Interviewer: The target is the bacterial bifunctional protein PyrR: MLLPDAEQLLAGLIERLRPVITTDTVIVGIHTGGVWLARRIHDALHLSMPIGMLDISFYRDDYSKIGLHPQVRPSELPFSIEDRKILLVDDVLFTGRTVRAAVNELFDYGRPACIHLAVLVDRGGRELPISPQYTGAELSLPGNSMLELKQNENDRLSLELHLSNIKNDA

The starting design is an 80-residue minibinder: SEELQKARNAYVRLQTANLIPYGLKQLDNIKDKETAEEFRQILLSHQDDLAKAPPEDKEAIHELAKLVRRTIQAIVKAEQ

Computed backbone of the complex, before any changes:
């Protein structure tokens, strides 16, 4: 199966976001791929409010499957989220557990007016009732595969698919 | 397991402690020196409480994690 071009997906996602982003919208990326996308969206839409960044490790509920890995990039929210519209950005939506963790952490900071989810790829495989409001692409991938967003030294994005007979943690 | 829970507590403590430098940096954006110093003392108090919380006290560590986040939100709101 040929993977779509990540840069083309992002361009399309940005154009779908352009009419819905308002002056009271803040963009929050989930580390690490979501932060890359959030920066690109922020710059392309010429937004003046800085982006927020989340480390979701505090609210993960699958530590026994994935182990514990210290984060080197802590959460940074340089704005009040109270009563704001949040565009939450992640790279690949799989089970929904990462998004659930991000939502939990956001509510420790305050009470937003709403949270809308934008993802570059929805790969299916949901274990929670979570749907994105905006997607770059929808892919149907085997449950034993991992789709990874990568960024090279020139900030160019690409997608890689890793297939295994052993279940991958995501 | 009890060992895994202790590791989670230690991880939450570390993650929360790493938020303190970010909070302190945000104080540079507060123009009123007295207000910034008050927030500074609150953040340093959280840091001390976090260091003193017993490693097995999940509830204390998690409540401090939430409190640090709320303090940072108060700081960024004050600079707006």
């Amino acid at each position: 199966m040929l993977l779509p071009d990540a840069e083309q997906l992002l361009a399309g996602l940005i154009e779908r976001l352009r009419p819905v982003i308002t002056t009271d919208t803040v963009i929050v990326g989930i580390h690490t791929g979501g932060v890359w996308l959030a920066r690109r969206i922020h710059d392309a839409l010429h937004l003046s409010m800085p982006i927020g960044m989340l480390d979701i490790s505090f609210y993960r509920d699958d530590y026994s499957k994935i182990g514990l890995h210290p984060q080197v990039r802590p959460s940074e929210l340089p704005f009040s989220i109270e009563d704001r519209k949040i565009l939450l950005v992640d790279d690949v939506l799989f089970t929904g557990r990462t998004v659930r963790a991000a939502v939990n952490e956001l509510f420790d900071y305050g009470r937003p007016a709403c949270i809308h989810l934008a993802v570059l790829v929805d790969r299916g495989g949901r274990e929670l009732p979570i749907s994105p409001q905006y997607t770059g692409a929808e892919l149907s991938l085997p449950g034993n595969s991992m789709l990874e967003l990568k960024q090279n030294e020139n900030d160019r994005l690409s997608l890689e698919l890793h297939l295994s007979n052993i279940k991958n943690d995501a | 397991s009890e060992e895994l829970q202790k590791a989670r507590n230690a991880y939450v403590r570390l993650q929360t402690a790493n938020l303190i430098p970010y909070g302190l940096k945000q104080l540079d954006n507060i123009k009123d020196k007295e207000t910034a110093e008050e927030f500074r003392q609150i953040l340093l108090s959280h840091q001390d409480d976090l260091a003193k919380a017993p490693p097995e006290d999940k509830e204390a560590i998690h409540e401090l994690a939430k409190l640090v986040r709320r303090t940072i939100q108060a700081i960024v709101k004050a600079e707006q």

Designer: All structures and outcomes here are computed predictions, not binding measurements.

Interviewer: In the binder, R8 on helix 1 rests against target Y63, and K77 on helix 3 against target S80. Does R8D/K77E make the association less stable?

Designer: Yes, it is predicted to be far less stable, so the starting design stays. The binder has no reliable placement. Reversing both charges may repel an already acidic target surface.

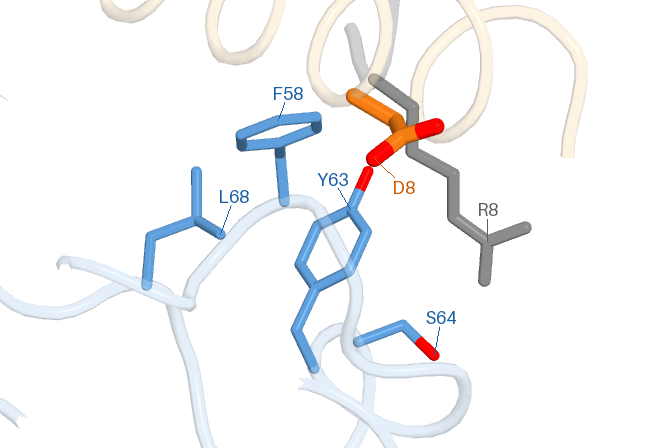
R8D near target F58, Y63 and L68, with the old side chain gray, the new one orange and target residues blue. Here and below, any dashes link polar atoms that lie close in one sampled model; a bond that most other predictions lack is treated as absent in the text.

Interviewer: Binder V12 touches target F58, while binder Q73 hydrogen-bonds to the target backbone at F79 and I81 and leans on Y109. Should I expect V12I/Q73N to leave binding intact, or change it?

Designer: Expect a change for the worse, so it is dropped. I12 still touches F58, but N73 bonds instead to target S80 and the Y109 backbone, and binder Y11 loses its hydrogen bond to target S57. Asparagine may be too short to reach glutamine's partners.

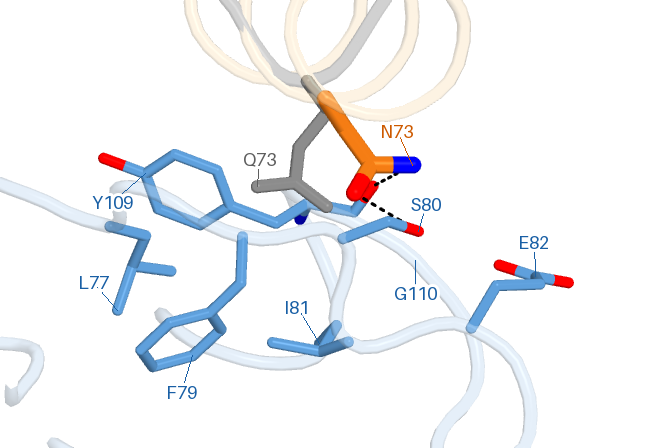
Q73N near target F79, S80, I81 and Y109.

Interviewer: Binder L14 grazes target P70, and binder R69 forms a salt bridge with target E105 and contacts Y109. Is L14A/R69K a weaker or stronger partner?

Designer: Stronger, the prediction suggests, and it becomes the best design so far. A14 meets target V72, while K69 pairs with both E105 and D108 on the target and still contacts Y109. Binder R8 and Y11 shift onto target F58, and Y11 trades its S57 bond for the target's D55 backbone. Better charge pairing or the smaller alanine could be responsible.

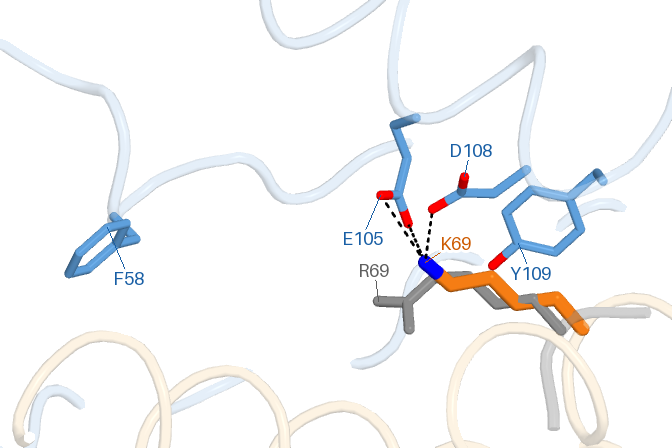
R69K near target E105, D108 and Y109.

Interviewer: So binder R8 and Y11 now share target F58, with Y11 also reaching target V72 and the D55 backbone. Does R8L/Y11L make the association less stable?

Designer: Yes, far less stable in the model, so both residues stay. No dependable arrangement emerges. Leucine offers neither an aromatic ring nor a side-chain hydrogen bond, which may matter here.

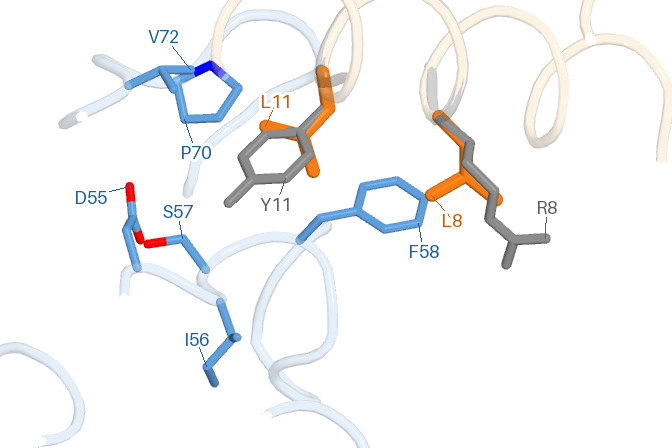
R8L/Y11L laid onto the earlier pose, near target D55, F58 and V72.

Interviewer: Binder Q73 holds the target backbone at F79 and I81, while binder E79 only brushes target P78. Should I expect Q73L/E79G to preserve binding, or change it?

Designer: Predicted binding changes greatly for the worse, and the pair is set aside. The binder's position becomes uncertain. Leucine cannot replace the amide's hydrogen bonds, and glycine may loosen the helix end.

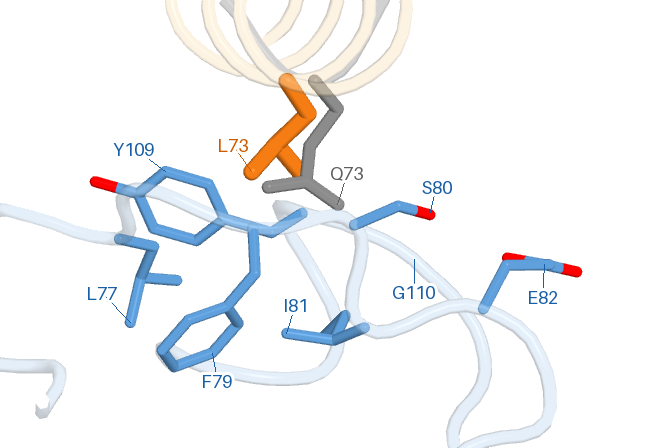
Q73L laid onto the earlier pose, near target F79, I81 and Y109.

Interviewer: Binder R8 contacts target F58, and binder Y22 lies against target E76 and bonds to the L77 backbone. Is R8M/Y22K a weaker or stronger partner?

Designer: Much weaker, as modelled, so it is not kept. There is no trustworthy complex to inspect, but lysine probably substitutes poorly for tyrosine's ring and hydroxyl. Losing R8 may also contribute.

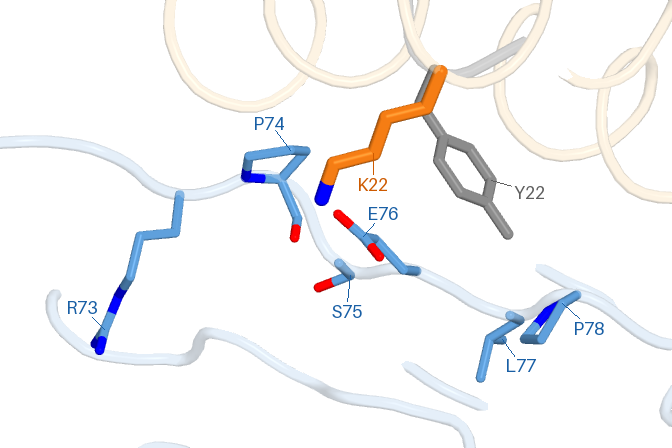
Y22K laid onto the earlier pose, near target S75, E76 and L77.

Interviewer: Binder K25 and Q26, on helix 1, make no lasting contact with the target. Does K25R/Q26L make the association less stable?

Designer: No, it is predicted to become more stable. This is now the best design so far, retaining L14A/R69K. R25 forms a salt bridge with target E76, perhaps through arginine's longer reach. Binder Y11, L19 and Y22 gain contacts with the target's S57 backbone, S75 and L77, respectively. L26 makes no lasting contact but might steady the helix, so neither substitution gets sole credit.

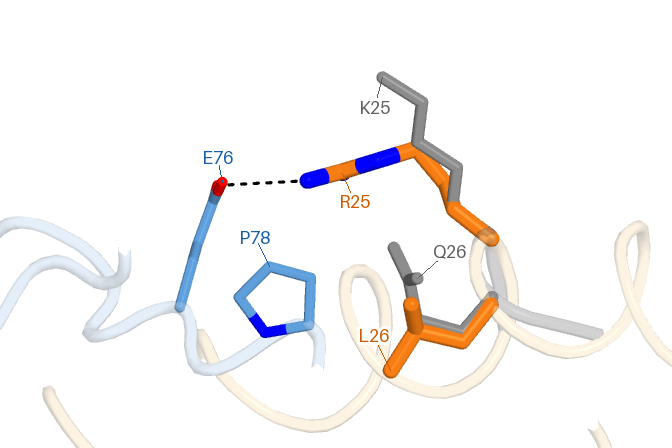
K25R/Q26L with target E76 and P78.

Interviewer: Binder A14 sits against target V72, and binder I72 just reaches target L77. Should I expect A14L/I72W to leave binding intact?

Designer: No, expect a large change for the worse, so neither is adopted. The model cannot place the binder with confidence. Both side chains grow, so crowding is plausible, although the starting design accommodates L14.

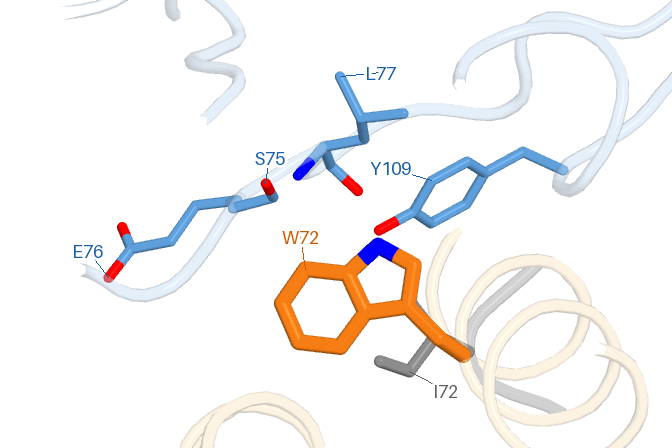
I72W laid onto the earlier pose, near target S75, L77 and Y109.

Interviewer: Binder R70 bonds to the target backbone at D108, as binder Q73 does at F79 and I81. Is R70L/Q73V a weaker or stronger partner?

Designer: Far weaker by prediction, and the best design so far stands. No clear binding position remains, possibly because nonpolar side chains leave those backbone groups without partners.

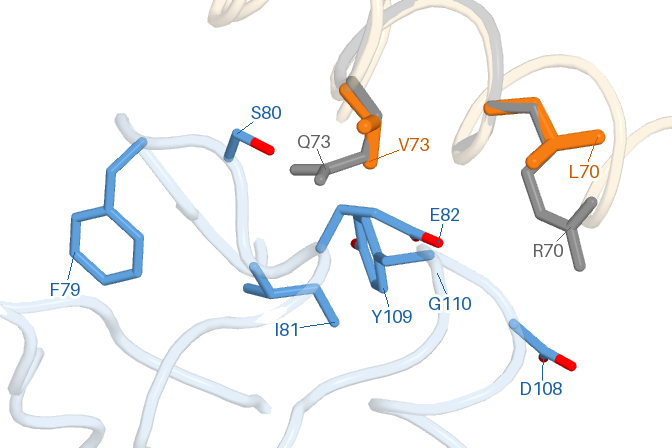
R70L/Q73V laid onto the earlier pose, near target F79, I81 and D108.

Interviewer: Binder L19 touches target S75, and binder Q73 spans target F79, I81 and Y109. Does L19H/Q73F make the association less stable?

Designer: Yes, the computed association is much less stable, and the variant is discarded. Its placement is unreliable. Phenylalanine adds bulk without glutamine's hydrogen bonds, and histidine may fit less well than leucine.

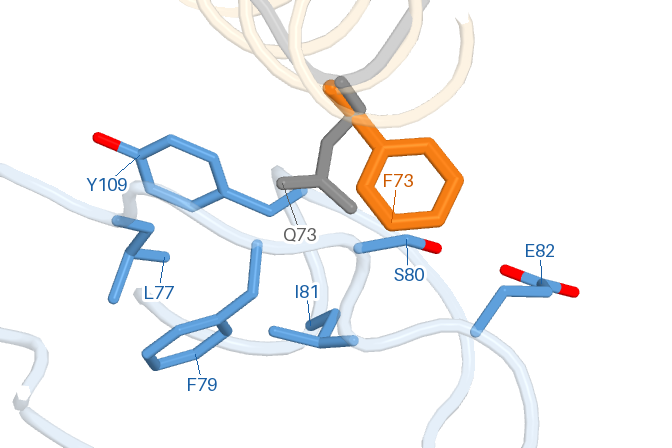
Q73F laid onto the earlier pose, near target F79, I81 and Y109.

Interviewer: Binder I72 lightly contacts target L77, and the binder's terminal Q80 skims target S80 and R84. Should I expect I72H/Q80R to leave binding intact, or change it?

Designer: Predicted binding worsens sharply, so this step is not carried forward. No convincing complex forms, and such light contacts do not explain the loss. Perhaps I72 supports the binder's own hydrophobic packing.

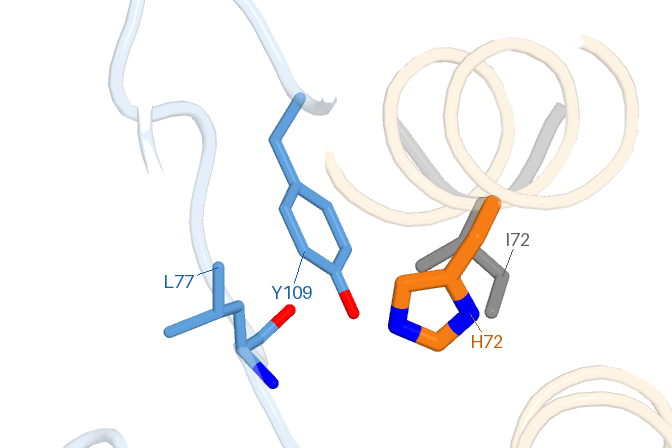
I72H laid onto the earlier pose, near target L77 and Y109.

Interviewer: Binder R8 lies along target F58 and Y59. Binder Y11 bonds to target D55 and S57 and nestles among F58, P70 and V72. Is R8Y/Y11V a weaker or stronger partner?

Designer: Much weaker in the prediction, so R8 and Y11 remain. The binder docks differently, with Y8 on target Y63 and V11 on F58. Valine cannot reproduce tyrosine's hydrogen bonds, which may help set the orientation.

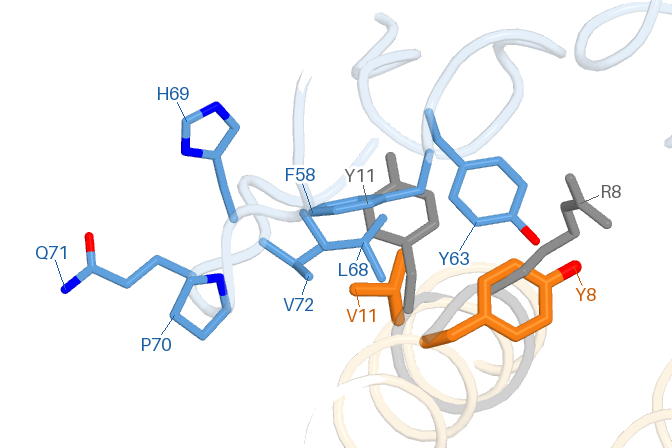
R8Y/Y11V near target F58, Y63, P70 and V72.

Interviewer: Binder Q15 bonds to the target backbone at D55, and binder Q73 at F79 and I81. Does Q15K/Q73F make the association less stable?

Designer: Yes, far less stable as modelled, and both glutamines are retained. The binder finds no definite position, plausibly because both contacting helices lose a hold on the target backbone.

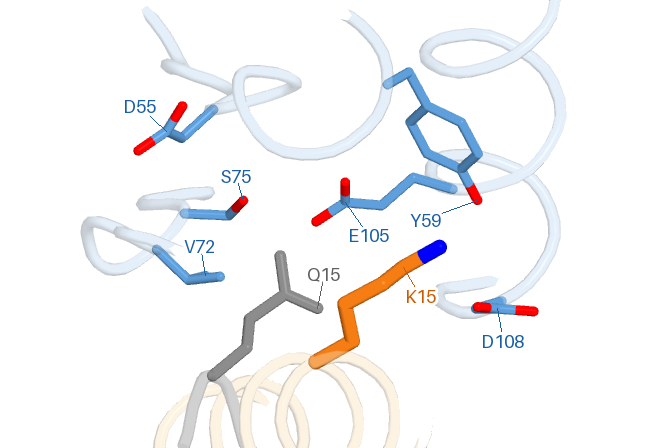
Q15K near target D55, V72 and S75.

Interviewer: Binder R8 contacts target F58 and Y59, and binder L19 meets target S75. Should I expect R8A/L19P to preserve binding, or change it?

Designer: Expect it to become much worse, so the pair is dropped. No reliable arrangement appears. Alanine likely falls short of the aromatic rings, and proline may kink helix 1.

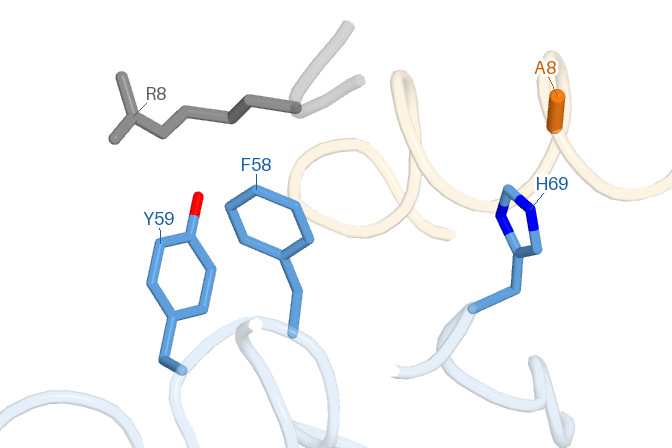
R8A laid onto the earlier pose, near target F58, Y59 and H69.

Interviewer: With binder R8 on target F58 and Y59, and binder Q73 bonded to target F79 and I81, is R8I/Q73I a weaker or stronger partner?

Designer: Far weaker, the model suggests, so it is not kept. Its docking is uncertain. Branched, nonpolar isoleucine probably supplies neither arginine's reach nor a replacement for glutamine's bonds.

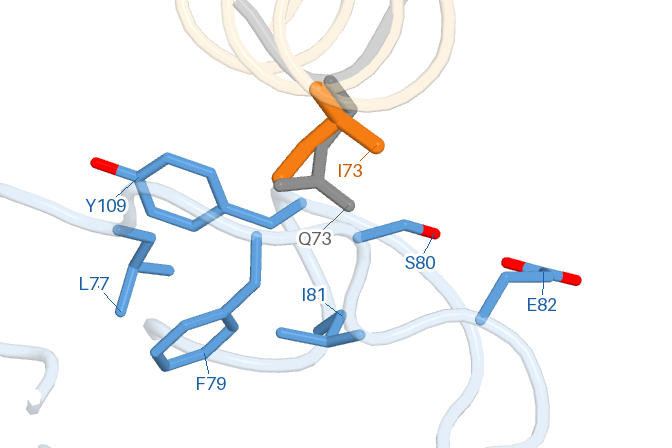
Q73I laid onto the earlier pose, near target F79, I81 and Y109.

Interviewer: Which design ranks best overall?

Designer: The L14A/K25R/Q26L/R69K variant, which ranks far above the start and has a confidently predicted interface: SEELQKARNAYVRAQTANLIPYGLRLLDNIKDKETAEEFRQILLSHQDDLAKAPPEDKEAIHELAKLVKRTIQAIVKAEQ

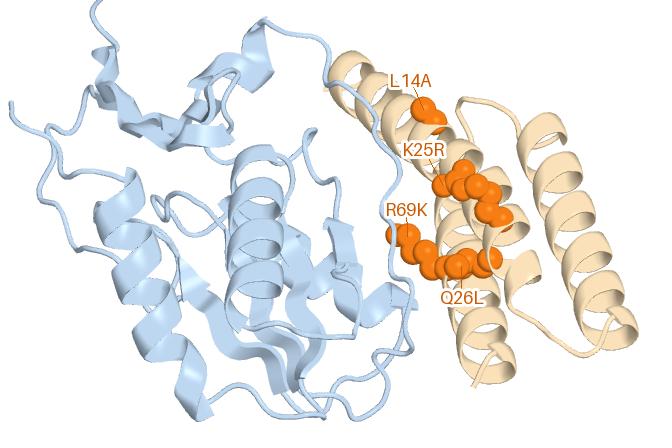
The whole final complex, with the target pale blue, the binder pale orange and side chains differing from the start as orange spheres.

Interviewer: What does this target want from a binder?

Designer: The predictions favor side chains that hydrogen-bond to the backbone of its loops: binder Y11 and Q15 around target D55, binder Y22 at target L77, and binder Q73 at target F79 and I81. They also favor positive charges facing its acidic residues, with binder R25 at target E76 and binder K69 at target E105 and D108, beside binder R70. Packing comes from the binder's long R8 on target F58 and Y59, small A14 on target V72, and hydrophobic L19 and V76 along the target loop from S75 to S80.

Because substitutions come in pairs, individual effects remain inferences. Still, the predictions argue against shortening binder Q73 or making it nonpolar, replacing R8 or the interface tyrosines, putting rings at position 72, introducing proline into helix 1, and turning positive interface residues acidic.